Target, a large polyvalent protein associated domain-containing protein (possibly one domain of it): MWKNLKIENVGAIERCVAEFQIWAHNILPYGKMKIKIYESQEGKFYGYTDIRIIRKFDDSPEGAVGHGKTIEEALMDTVNHFMQIANEDYPAYEYPNGLPEEKIVYSDYSDF

Starting binder, a 79-residue minibinder: SLLDEDAVVDITVEVLGKTYDVRVFMKRIGQYRTLSVYIDGKKVAYARAYRDDSGEVVVFASRRRLNYFMEQVVEKLLQ

A model of the two together, with the target as the first chain:
């Protein structure tokens, strides 16, 4: 079982166990984002988005991350984190068409 | 511990033979501790940390490539 593999000079193994496309046309400039879910050797699940939001307080891109005991919990936590960031900096009453395109940065392939 | 309270700290960490002087902003949000790491006033990393069922601190960075870097930051903060 891969969770028990011990390989010289390998500190950890994670498996990508799901990729989701999340459609939110009222928020996302291109209608969707991707979320990948990774499983650790300890059986915990971690979610990552393919896009990051440029934060108003420091102009730095910040990506949502989540975790859970199941794929679904990690997915929900990741979506909730993304929505929290989006709503905090780009709330609907100021941004009725959602996140401005120029406030989105896509993650490098090695970060996602 | 330092990860249990909101804090701003300056620390030096060594990662893969290179030394970094970093400022770390830590904030409690629900079950998580968020860590924002700055070098020379620029944010270079963002992560969440939590305590697992065994009491160990687990950290996961928003940029996966930076996960090992953030593990070293958290290890230093726990010293």

The site spans target strands carrying E14, Y46, Y48, E62 and H67, loop residues such as D58 and V65, and helical residues including D77, H81 and D111. The binder meets it with strands 3 to 5, a loop and the start of its helix. All structures and effects on binding here are computed, not measured, and reflect how a structure prediction model judges the interface. The baseline is the best design so far.

## Design 1

Problem: What follows from A to Y at position 61, on binder strand 5?

Solution: Predicted affinity decreases sharply. Binder A61 only grazes target Y48 and V65, and with tyrosine no reliable pose emerges. A rigid ring may not fit here.

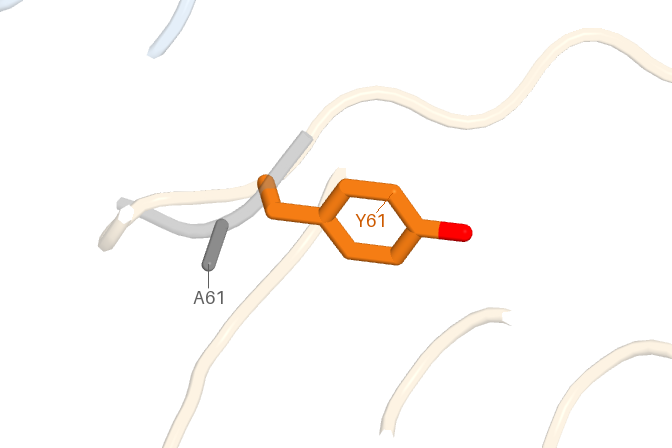
A to Y at position 61, with old side chains gray, new ones orange and target residues blue, though none is close enough to draw here. Dashes in these pictures mark polar contacts in a single prediction; a bond that most other predictions lack is treated as absent in the text.

## Design 2

Problem: How does the binder fare with S to W at position 62, in the loop, and R to L at position 64, in the helix?

Solution: The pair is predicted to be very harmful, leaving the pose uncertain. Binder S62 rests on target G63, while binder R64 forms a salt bridge with target E14 and lies against target Y38, Y48, D111 and F112. Added bulk or lost charge could be responsible.

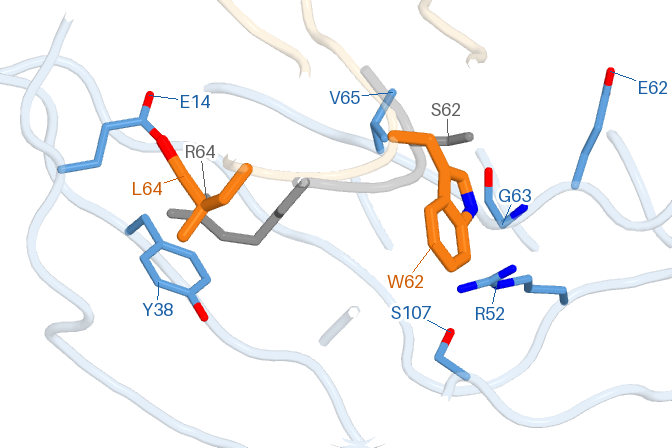
S to W at position 62 and R to L at position 64, near target E14, Y38 and G63.

## Design 3

Problem: What about K to T at position 43, on strand 4, with R to M at position 64?

Solution: Predicted affinity falls steeply, and the model cannot place the binder confidently. Binder K43 pairs with target D58 and E62, as binder R64 does with target E14. Neither neutral replacement can make a salt bridge, though their effects cannot be separated.

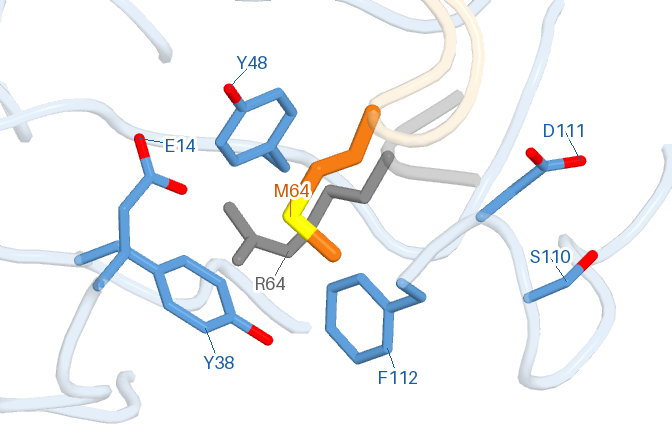
R to M at position 64, near target E14, Y48 and D111.

## Design 4

Problem: What comes of Y to I at position 32, R to M at position 48 and S to G at position 62?

Solution: These are predicted to be very harmful together, with no dependable pose. On strand 3, binder Y32 hydrogen-bonds to target H67 and D77. On strand 4, binder R48 reaches target D77, H81 and the V65 backbone. Hydrophobic replacements cannot supply those polar bonds, and glycine may loosen the loop.

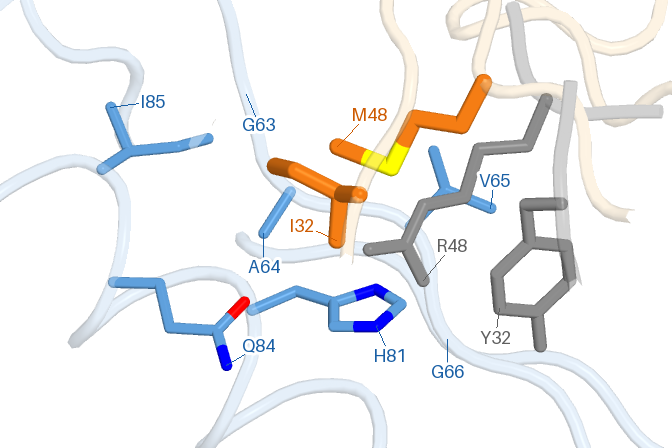
R to M at position 48 and Y to I at position 32, near target V65 and H81.

## Design 5

Problem: What happens with F to G at position 60, on strand 5, and S to A at position 62?

Solution: Predicted affinity decreases greatly, and the placement is unresolved. Binder F60 covers target Y46, V65, G66 and H67. Glycine probably leaves that surface bare, although the loop mutation may contribute.

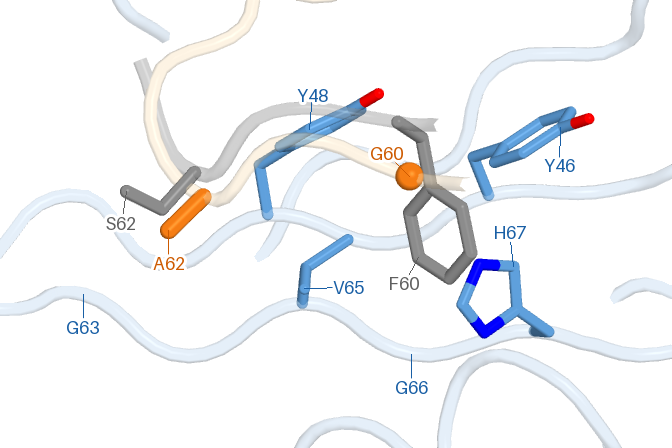
F to G at position 60 and S to A at position 62, near target Y46, V65 and H67.

## Design 6

Problem: What does R to A at position 64 do alone?

Solution: It is predicted to be very harmful, and no trustworthy pose remains. Alanine can neither pair with target E14 nor reach across the surrounding aromatic rings. This isolates binder R64 as a likely anchor.

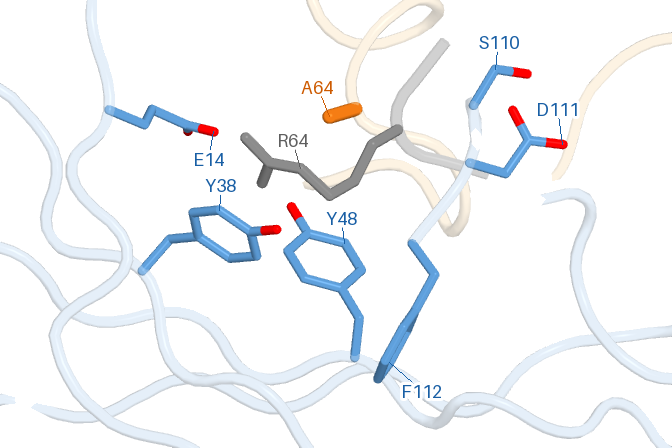
R to A at position 64, near target E14, Y38, Y48 and F112.

## Design 7

Problem: What is the effect of K to R at position 43?

Solution: Predicted affinity increases, and this becomes the baseline. Binder R43 keeps the salt bridges to target D58 and E62 and the contact with target S60, and adds packing against target F57. Its broad, flat guanidinium group plausibly suits acids beside an aromatic ring.

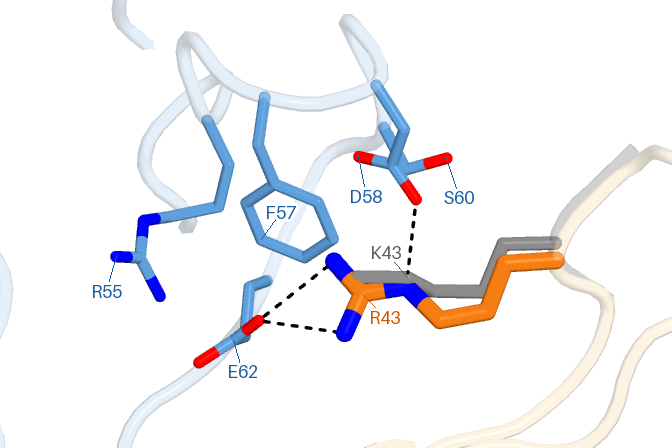
K to R at position 43, near target F57, D58, S60 and E62.

## Design 8

Problem: How do Y to W at position 38, on strand 3, and R to S at position 64 compare with the baseline?

Solution: They are predicted to be harmful. Binder W38 trades a hydrogen bond to target D58 for packing on target D58 and S60. Binder S64 hydrogen-bonds to target E14 but loses the aromatic contacts. The pose shifts and binder R43 loses its salt bridges, which new packing on target F57 and Q84 apparently cannot offset.

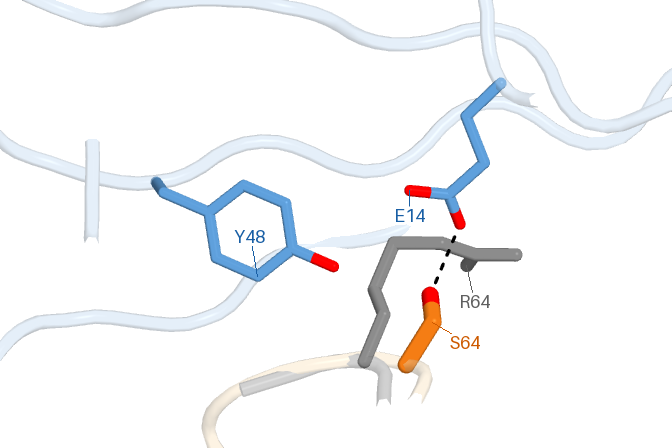
R to S at position 64 near target E14 and Y48, with the old binder laid onto the new pose.

## Design 9

Problem: What follows from R to N at position 48, R to H at position 63 and R to K at position 64?

Solution: A large decrease in affinity is predicted. Binder positions 48, 63 and 64 lose their salt bridges to target D77, D111 and E14 respectively, and binder R43 loses its own. Binder K64 keeps only a backbone hydrogen bond to target D111, suggesting that charge alone does not replace arginine, though the other mutations cloud the comparison.

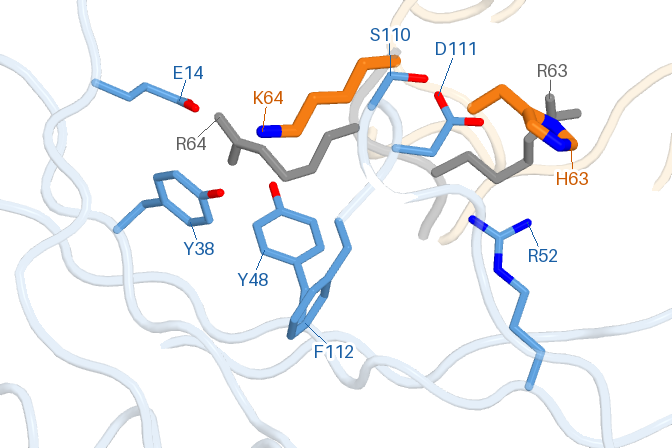
R to K at position 64 and R to H at position 63, near target E14, R52 and D111.

## Design 10

Problem: Does D to E at position 6, in a binder loop, matter?

Solution: It is predicted to be harmless, with affinity about unchanged. Neither acid makes steady contact with the target. The baseline keeps D6.

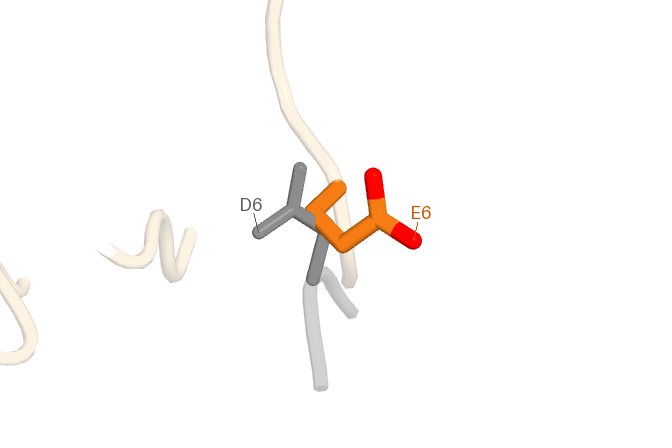
D to E at position 6, with no target residue close enough to draw.

## Design 11

Problem: What does R to A at position 64 do now that the binder carries R43?

Solution: Predicted affinity again drops sharply, without a credible pose. Binder R43 apparently cannot compensate for losing the contacts around target E14 and Y48.

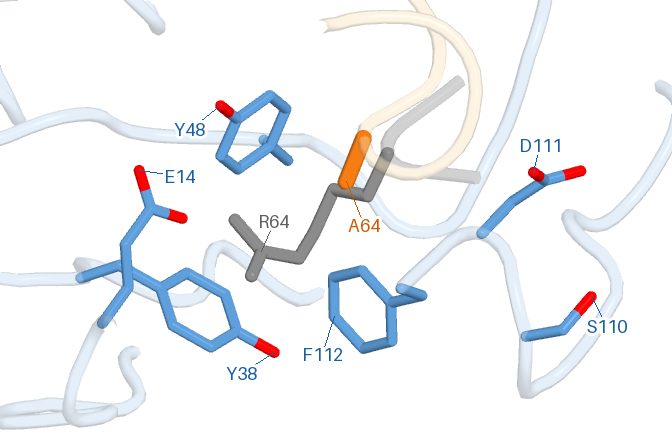
R to A at position 64, near target E14, Y48 and D111.

## Design 12

Problem: What happens with R to E at position 43 and R to E at position 65, in the helix?

Solution: The mutations are predicted to be very harmful, and the pose becomes uncertain. Binder R43 pairs with target D58 and E62, and binder R65 with target D111. Reversing both charges probably turns attraction into repulsion.

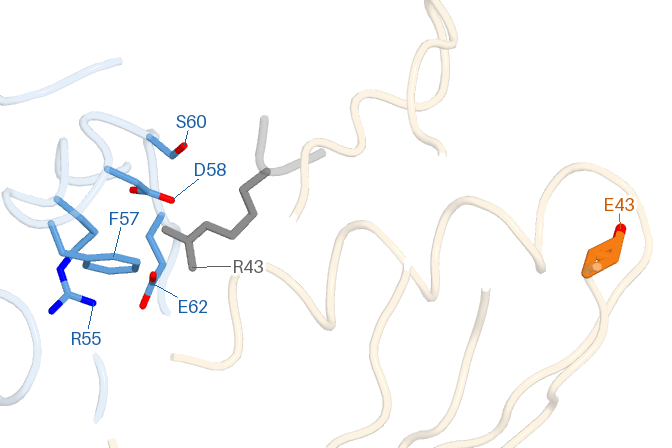
R to E at position 43 near target D58 and E62, with the variant laid onto the earlier pose.

## Design 13

Problem: What comes of R to L at position 33, on strand 3, with A to M at position 61?

Solution: The pair is predicted to be helpful, and both enter the baseline. Direct contacts do not explain why: binder position 33 has no steady partner, and binder M61 still only brushes target Y48 and V65. Elsewhere, binder S62 gains a hydrogen bond to target R52, and binder R64 to target Y38 and D111, while binder Y38 loses its bond to target D58.

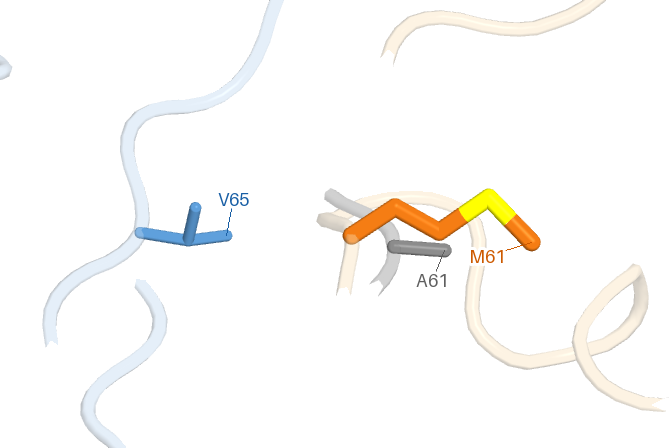
A to M at position 61, near target V65.

## Design 14

Problem: How does the binder fare with Y to E at position 32, R to V at position 48 and F to L at position 60?

Solution: Predicted affinity decreases markedly. Binder E32 still hydrogen-bonds to target H67 but puts a negative charge beside target D77, just as binder V48 gives up the salt bridge to that acid. Binder L60 keeps most of its packing, so the charge mismatch is a plausible cause.

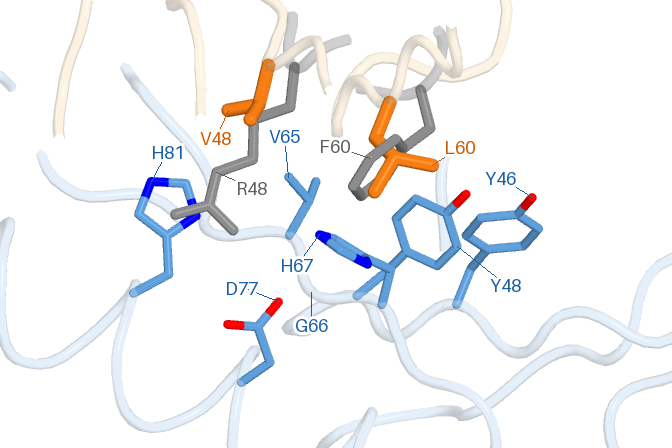
F to L at position 60 and R to V at position 48, near target V65, H67 and D77.

## Design 15

Problem: What about V to I at position 58 and F to R at position 60, both on strand 5?

Solution: Together they are predicted to be harmful. Binder I58 packs against target K44 and Y46, and binder R60 gains a salt bridge to target E14 while leaving target V65 and G66. Hydrogen bonds from binder Y32, Y50 and R64 disappear, but the contacts do not single out a cause.

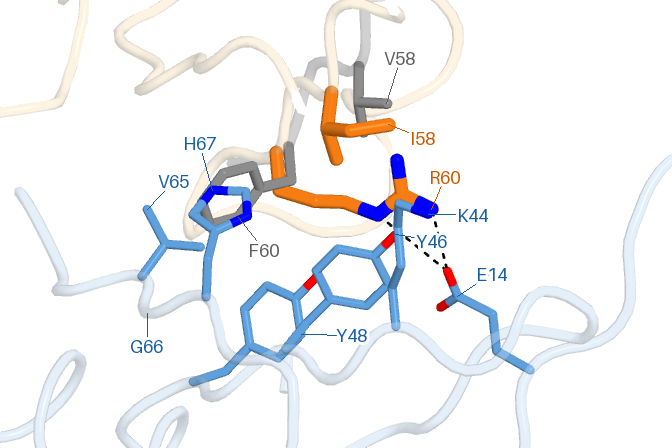
F to R at position 60 and V to I at position 58, near target E14, K44 and Y46.

## Design 16

Problem: What follows from Q to R at position 31, in a loop, and V to W at position 58?

Solution: Predicted affinity falls a long way. Binder R31 gains a salt bridge to target D77, and binder W58 lies against target E42 and K44. However, binder Y50 and R64 lose hydrogen bonds, so the larger side chains may disturb the overall fit.

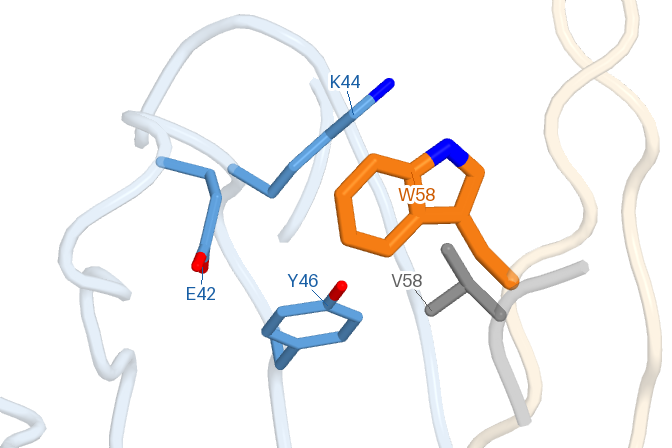
V to W at position 58, near target E42, K44 and Y46.

## Design 17

Problem: What does S to N at position 62 do alone?

Solution: It is predicted to be harmful. Binder N62 still touches target G63 and hydrogen-bonds to target R52, though no longer through its backbone, and adds bonds to target T49 and A64. These contacts do not readily explain the decline.

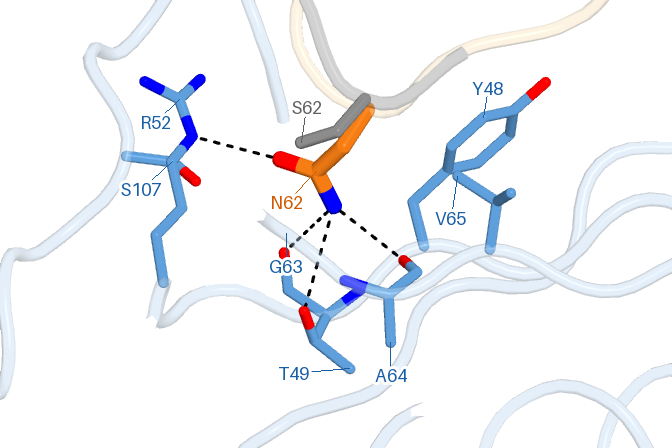
S to N at position 62, near target T49, R52, G63 and A64.

## Design 18

Problem: What happens with F to R at position 60, M to S at position 61 and S to N at position 62?

Solution: Predicted affinity increases, and all three are kept. Binder R60 pairs with target E14 while packing on target Y46 and H67. Binder S61 remains barely in contact. Binder N62 now keeps the backbone bond to target R52, bonds to the target G63 backbone and rests on target V65, although binder Y32 and Y50 each lose a hydrogen bond. Since R60 and N62 both appear in less favorable designs, their value seems to depend on their neighbors, perhaps including the smaller S61.

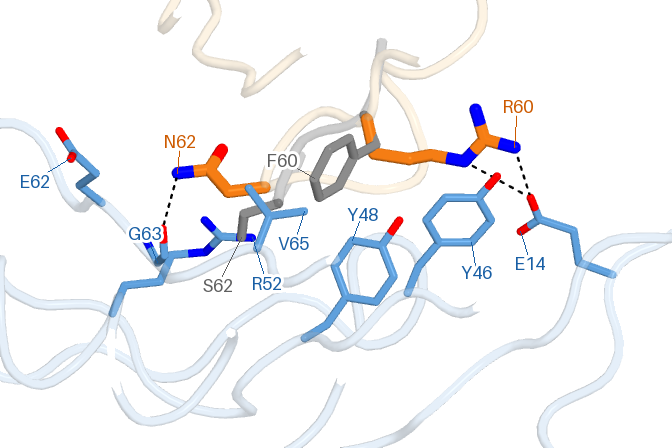
S to N at position 62 and F to R at position 60, near target E14, R52, G63 and V65.

## What the target wants

Design 18 is the best overall, with a confidently modelled interface and far higher predicted affinity than the start. It carries L33, R43, R60, S61 and N62.

Final binder: SLLDEDAVVDITVEVLGKTYDVRVFMKRIGQYLTLSVYIDGKRVAYARAYRDDSGEVVVRSNRRRLNYFMEQVVEKLLQ

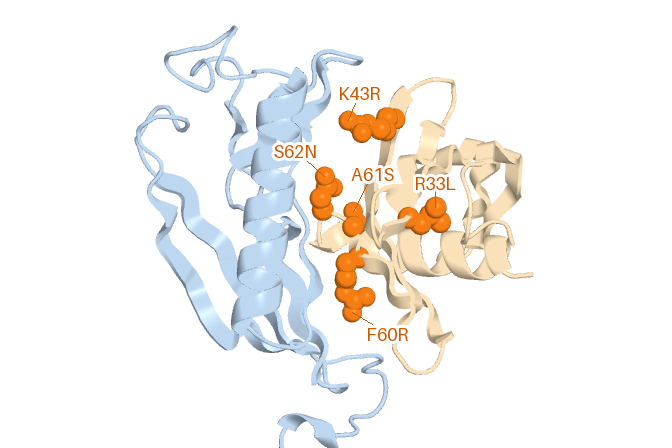
The final complex, with the target pale blue, the binder pale orange and side chains that differ from the start as orange spheres.

The predictions favor arginines facing this target's acids, especially where they can also lie against a ring. The clearest cases are binder R64, at target E14, Y38, Y48 and F112, and binder R43, at target D58, E62 and F57. Evidence from combined mutations also supports keeping binder R48 and Y32 near target D77, and binder R63 and R65 at target D111.

Binder position 60 appears to need a large side chain over target Y46 and H67, with arginine favored alongside S61 and N62. Position 61 accommodates small or flexible residues, and position 62 suits serine or, in that combination, asparagine.

The predictions argue against replacing binder R64, placing acids opposite target D58, E62, D77 or D111, and putting tyrosine at binder position 61. Enlarging binder position 58 is also disfavored in the combinations tried, even though it adds contacts.